# Refining a helical minibinder against a LacI family regulator

The starting design was a 63-residue minibinder built around two helices, and it had no settled position on its target, a Pseudomonas transcriptional regulator of the LacI family (possibly just one domain of it).

Target sequence: MDSRPVVHLFSALAPSTKTLGPSAEAVRALAARGRGQRIARTTRQLLALGHRRIMLVSGPERDALLTNADLYGHCQVMLAEGLPLLPRLELEAAIEPVWPELATLLDEVAPTALLCSRDTLVAGLEAAVRRHAGLAGLVIVGPGSGAAGLVTSRH

Starting binder: MRLTRRQRRRQRLFRRLSRAFDRLLAAAERHARRPSRRSRRRFARAYDRFNEAMDELMAFDRR

This is the structural model for those sequences.
């Protein structure tokens, strides 16, 4: 068992917030590059598994830069392959109250895969889709998936 | 290999989007390295142009 020195947490001292670091906006923009790259990678993995109709799903996001970076990463791959861009789905909160409307939308758009912008959206969508027989084959993935993690839910 | 008029237009919109994204990242990097009122304004313009290019592509693709 490796040990680290114990940090003394006498929290009576508040450090100065004056630093010469990057602005929060610039940090978000640099993070947007990484988000787009992960979405592009996951999109390519879904294509390798045979998916051609992939719907991007995002949660509530107030920063259009991050949302559009995800879209850019997805679009980059789909357009390079000559494949259509499906409508983007934006989910606010709990899925269950909006499930009837969501299920209708999924039936109309007919994606074979949902690519979620956050891993936290995946479990809720899987639970909801499991209760809808017409969507049993729908693959749902998040941006943190590796190649080995791109499988349908376990049964 | 052969592109239709619609596909050529789509390709041009995507190239504009790709260039706007590259400029946005460059502006963000410059602002993060040397923060100033000028670099913030340049970042803000690049941010708006990227979002506009994305909106144009999505609107075009919906038609």
């Amino acid at each position: 068992m490796d040990s680290r020195p114990v940090v003394h947490l006498f929290s009576a001292l508040a450090p100065s917030t004056k630093t010469l670091g990057p602005s929060a906006e610039a940090v978000r923009a640099l993070a947007a590059r990484g988000r787009g790259q992960r979405i592009a990678r996951t999109t390519r993995q879904l294509l390798a598994l045979g998916h051609r109709r992939i719907m991007l799903v995002s949660g509530p996001e107030r920063d259009a830069l991050l949302t559009n970076a995800d879209l850019y990463g997805h679009c980059q791959v789909m357009l390079a392959e000559g494949l259509p861009l499906l409508p983007r789905l934006e989910l606010e909160a709990a899925i269950e109250p909006v499930w009837p409307e969501l299920a209708t939308l999924l039936d109309e758009v007919a994606p074979t895969a949902l690519l979620c912008s956050r891993d936290t959206l995946v479990a809720g969508l899987e639970a909801a889709v499991r209760r809808h027989a017409g969507l049993a084959g729908l693959v749902i993935v998040g941006p943190g998936s590796g190649a080995a993690g791109l499988v349908t839910s376990r049964h | 290999m052969r592109l239709t008029r619609r596909q050529r237009r789509r390709q041009r919109l995507f190239r504009r989007l790709s260039r706007a994204f590259d400029r946005l990242l460059a502006a963000a990097e410059r602002h993060a390295r040397r923060p100033s009122r000028r670099s913030r304004r340049r970042f803000a313009r690049a941010y708006d142009r990227f979002n506009e290019a994305m909106d144009e592509l999505m609107a075009f693709d919906r038609r």

All structures and binding changes here came from a computer model's assessment of predicted interfaces, and none was measured. Each round mutated the best design so far, called the parent.

## The face around target L65 and Y72

Round 1 introduced S18D, L24E and L25I into the first helix, and the predicted interaction gained a great deal of strength. A defined binding pose emerged. Binder D18 rested against target Y72 and hydrogen-bonded to it, E24 lay against target L65 and N68 with a hydrogen bond to N68, and I25 touched target R33 and L65. Carboxylates suit the hydrogen-bond donors of tyrosine and asparagine, although no single mutation could be credited. All three were carried forward.

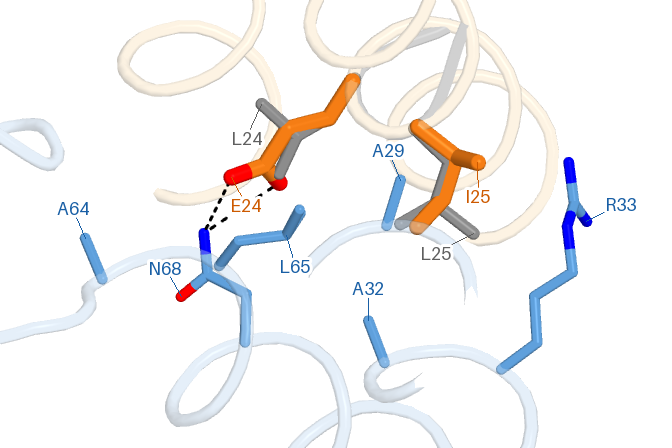
L24E and L25I near target R33, L65 and N68, with the old binder laid onto the new pose, old side chains in gray, new ones in orange and target residues in blue. These views use one predicted model apiece and draw its polar contacts as dashes; the text goes by what most predictions agree on, which may be fewer bonds.

In round 2, L17Y left the design a far weaker predicted binder. In the parent, this first-helix leucine had nestled against target Y72 and C75, whereas the variant had no reliable pose. A rigid ring with a polar tip was probably too much for the space, and leucine stayed.

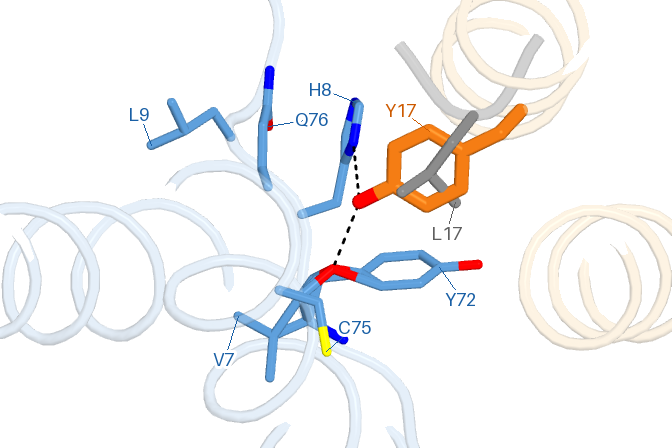
L17Y beside target Y72, C75 and Q76.

With F50M in round 3, the binder was expected to hold the target much less avidly. From the second helix, F50 had covered target N68, L71 and Y72, and with methionine the pose became uncertain. Methionine is also hydrophobic, so the ring's broad, flat shape seemed to matter. The mutation was dropped.

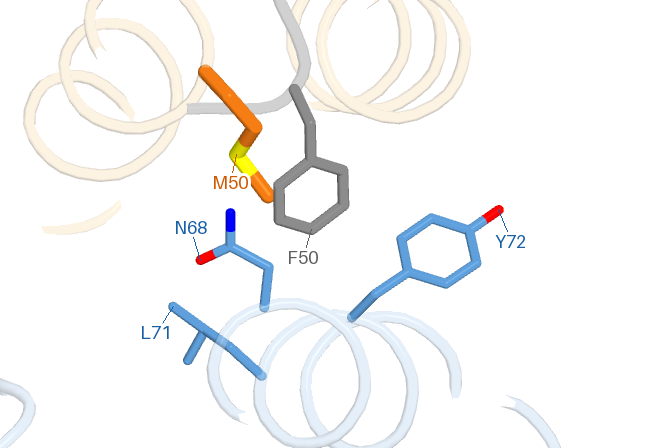
F50M facing target N68, L71 and Y72.

## The flank near target P15, P22 and A64

The Y47N variant of round 4 engaged the target about as strongly as the parent in the model. Binder Y47, on the second helix, had leaned on target A64 and N68, which the shorter asparagine only grazed. Meanwhile, binder M58 picked up target L85, perhaps offsetting the loss. With no net gain, tyrosine remained.

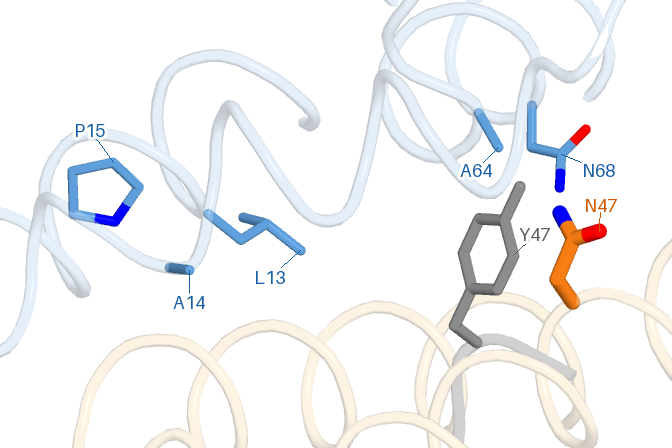
Y47N near target A64 and N68.

Predicted binding after A32W, in round 5, was weaker. Alanine at this far end of the first helix had touched target E25 and A26, while tryptophan touched P22 and A26. Elsewhere, binder M58 gained target L85, but binder L57 lost target L79. The bulky indole may have nudged the whole binder, and it was not kept.

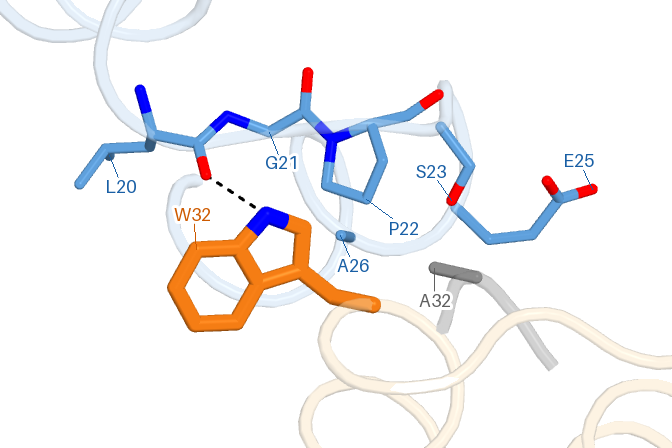
A32W beside target P22, E25 and A26.

Round 6 tried F43Y on the second helix, and the modelled interaction gained strength. Phenylalanine had made no lasting target contact, but tyrosine settled against target P15, as aromatic rings often do with proline. Its hydroxyl may also have suited this edge of the interface. Although binder M58 lost target P5 and binder R62 lost target S3, this variant became the parent.

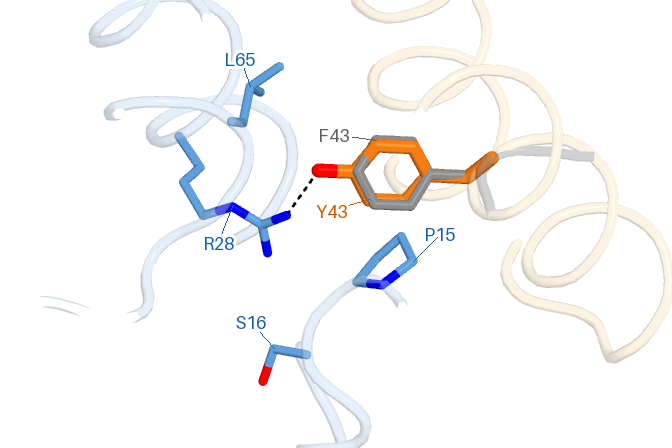
F43Y near target P15 and L65.

## The middle of the two helices

In round 7, I25M and Y47F together made for a much weaker predicted binder. Binder M25 kept isoleucine's contacts with target R33 and L65 and added target A32. In this parent, Y47 had touched target F10, A12, A14, A64 and N68 and hydrogen-bonded to the backbone of target S11. F47, lacking the hydroxyl, touched only target P15 and A64. The lost bond may have contributed, but Y47N had been tolerated in an earlier parent, and I25M could equally have been responsible. Both were discarded.

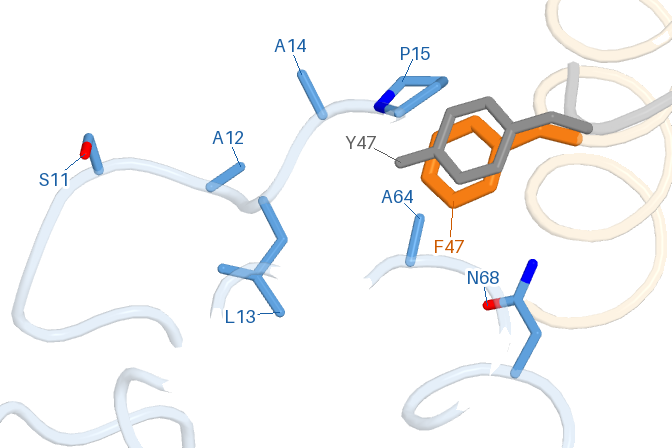
Y47F among target S11, A12, A14, P15, A64 and N68.

Round 8 combined D18N, I25V and M54Q, and the model suggested far less avid binding, with no dependable pose. The mutations removed the charge from the binder residue bonded to target Y72, shortened the one touching target R33 and L65, and put a polar amide where M54 had met target L71 and C75. Any of these could have hurt, and none was retained.

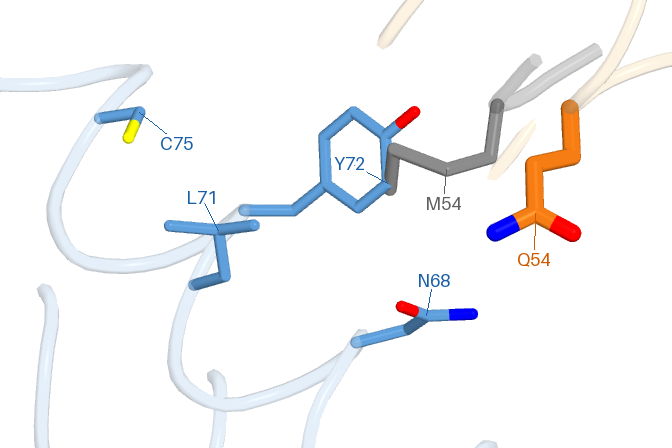
M54Q facing target L71 and C75.

The round 9 variant, carrying I25E and N51L, was predicted to engage the target far less strongly than the parent. It too lacked a clear pose. Binder I25 had lain against target R33 and L65, while N51 had merely brushed target F10, S11 and N68. Glutamate might pair with arginine, but would make a poor neighbour for leucine. The two effects could not be separated, and the parent stood.

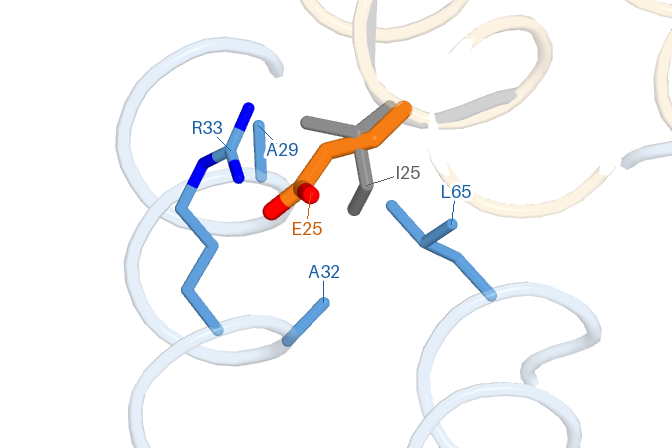
I25E near target R33 and L65, with the variant laid onto the parent's pose.

## The loop around target L85

Computed binding after R42E and R62Q, both on the second helix, was stronger in round 10. Neither arginine had held a steady target contact, and binder E42 made none either. Q62, however, hydrogen-bonded to the backbone of target L85, and binder M58 regained target P5. An amide is a natural partner for exposed loop backbone, though trimming the binder's large positive charge may also have helped. The pair was carried forward, with the credit undivided.

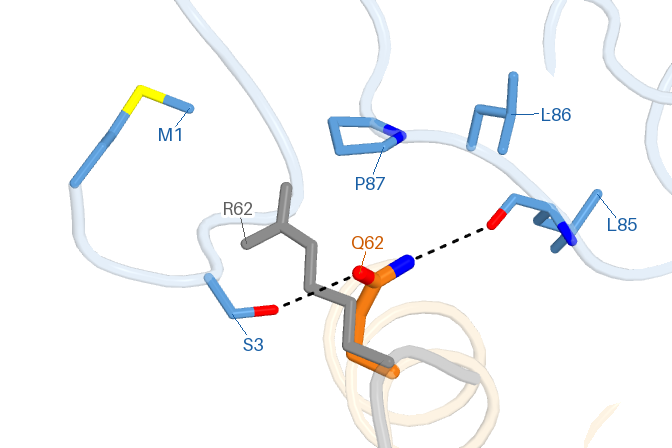
R62Q beside target L85, L86 and P87.

With M58I in round 11, the predicted interaction strengthened. Methionine, near the end of the second helix, had touched target P5, L85 and P87. Isoleucine kept P5 and L85 and exchanged P87 for R88, while binder Y47 picked up target N68. A compact, branched side chain probably seated more firmly on this largely nonpolar patch. I58 joined the parent.

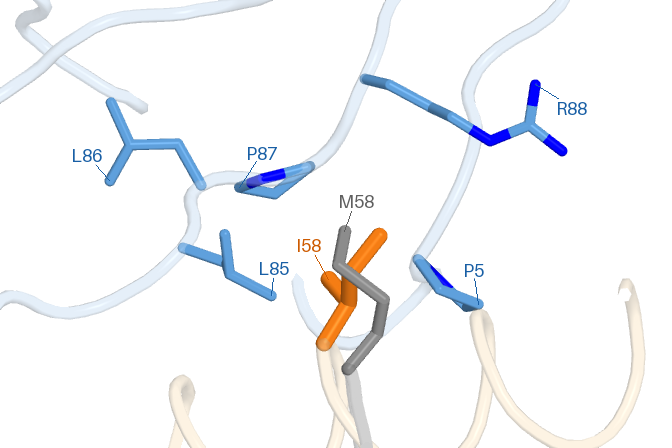
M58I among target P5, L85, P87 and R88.

In round 12, D61T left the design a much weaker binder in the model. Like aspartate, threonine touched target P84 and L85 and hydrogen-bonded to the L85 backbone, so the local contacts did not explain the drop. On the first helix, however, binder R10 lost its hydrogen bond to the backbone of target L83. Aspartate's charge may have helped position that arginine, and D61 stayed.

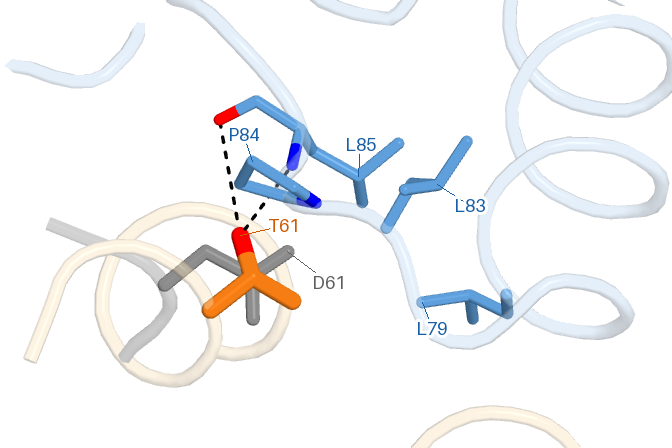
D61T beside target L83, P84 and L85.

With R10Q, Y47S and E56I in round 13, binding was expected to be far less avid. Binder Q10 still touched target L79 but lacked arginine's bond to the L83 backbone. S47 barely reached tyrosine's partners, target A64 and N68, and binder position 56 had no steady contact before or after. The pose shifted, separating binder L17, D55 and L57 from target C75, P5 and L85, respectively. The set was rejected without a single cause being isolated.

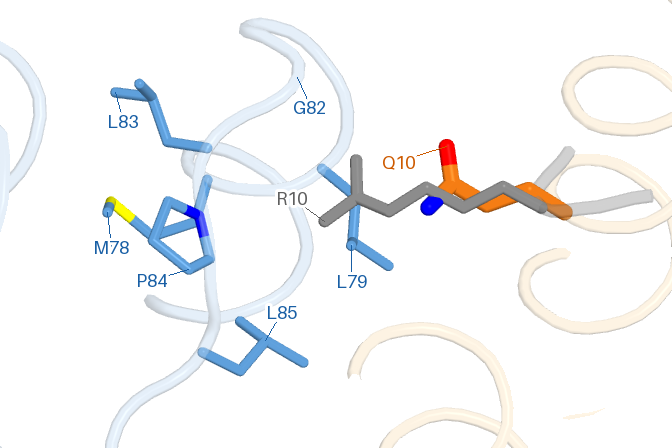
R10Q near target L79 and L83.

## Across the interface, from target L65 to L85

The E24T variant of round 14 engaged the target much more weakly than the parent in the prediction. Glutamate had stretched along target L65 and N68 and hydrogen-bonded to N68, whereas threonine only skimmed L65, presumably being too short. Binder N51 took up a bond to target N68 and M54 reached target Y72, but binder L17, E29 and Y47 lost target C75, A29 and N68, respectively. Glutamate was retained.

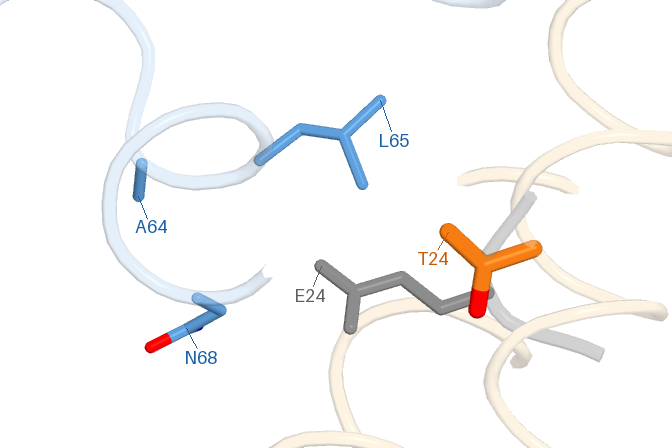
E24T facing target L65 and N68.

Modelled binding after D61M, in round 15, was far weaker. Methionine gave up aspartate's contacts with target P84 and L85, including the backbone bond, and touched target L79 instead. The pose moved, binder E29 and D55 lost target A29 and P5, and binder R10 again lost its bond to target L83. As with threonine, the missing carboxylate was a plausible cause, and the parent was unchanged.

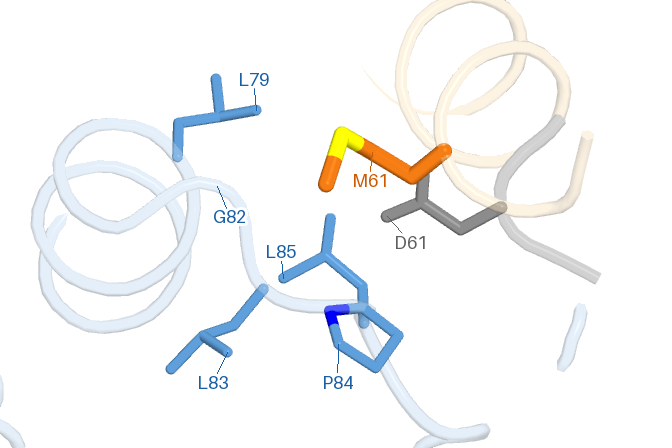
D61M near target L79, P84 and L85.

Round 16 paired R10Q with A28K on the first helix, and the predicted interaction lost much of its strength. Where alanine had hardly reached target L65, lysine touched target A29 and L65 and formed a salt bridge with target D63. But binder Q10 again kept target L79 without the L83 bond. The pose shifted, binder E29 traded target A29 for A26, and binder D55 and I58 both left target P5. Glutamine's shorter reach was a suspect, although R10Q was never tested alone. Neither mutation was kept.

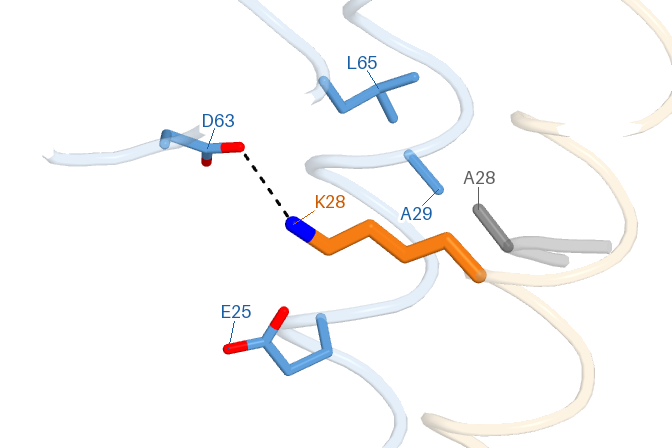
A28K near target A29, D63 and L65.

## What the target wants from a binder

The best design was the round 11 variant, carrying S18D, L24E, L25I, R42E, F43Y, M58I and R62Q. It had a confidently modelled interface and far stronger predicted binding than the start.

Final binder: MRLTRRQRRRQRLFRRLDRAFDREIAAAERHARRPSRRSRREYARAYDRFNEAMDELIAFDQR

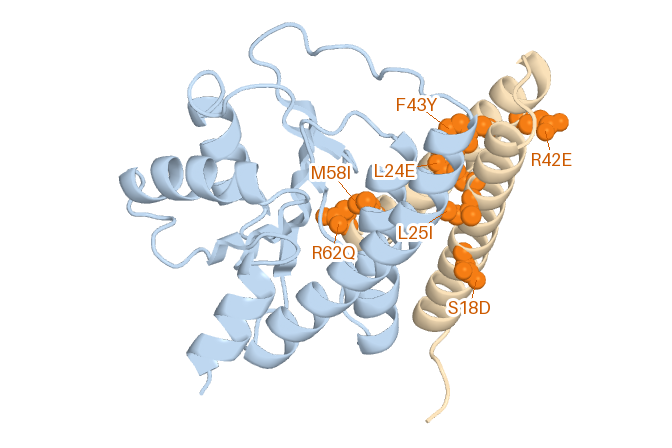
The final complex, with the target in pale blue, the binder in pale orange and side chains that differ from the start as orange spheres.

The predictions favored a hydrophobic core over the target helix running from A64 to L79, supplied by binder F14, L17, F21, F50 and M54, with leucine preferred to tyrosine at 17 and phenylalanine to methionine at 50. Around it, binder D18 bonded to target Y72, and the long E24 to target N68. Tyrosine suited binder position 43, which in the final model bonded to the backbone of target L65. Binder I25 and Y47 lined this flank, though their individual importance remained uncertain.

At the target loop from L83 to P87, the predictions favored a branched hydrophobe at binder position 58, along with backbone hydrogen bonds from binder R10, D61 and Q62, the evidence being clearest for aspartate at 61. They argued against extra bulk at binder positions 17 and 32, a short side chain at 24, and new local contacts that came at the cost of the binder's hold on that loop.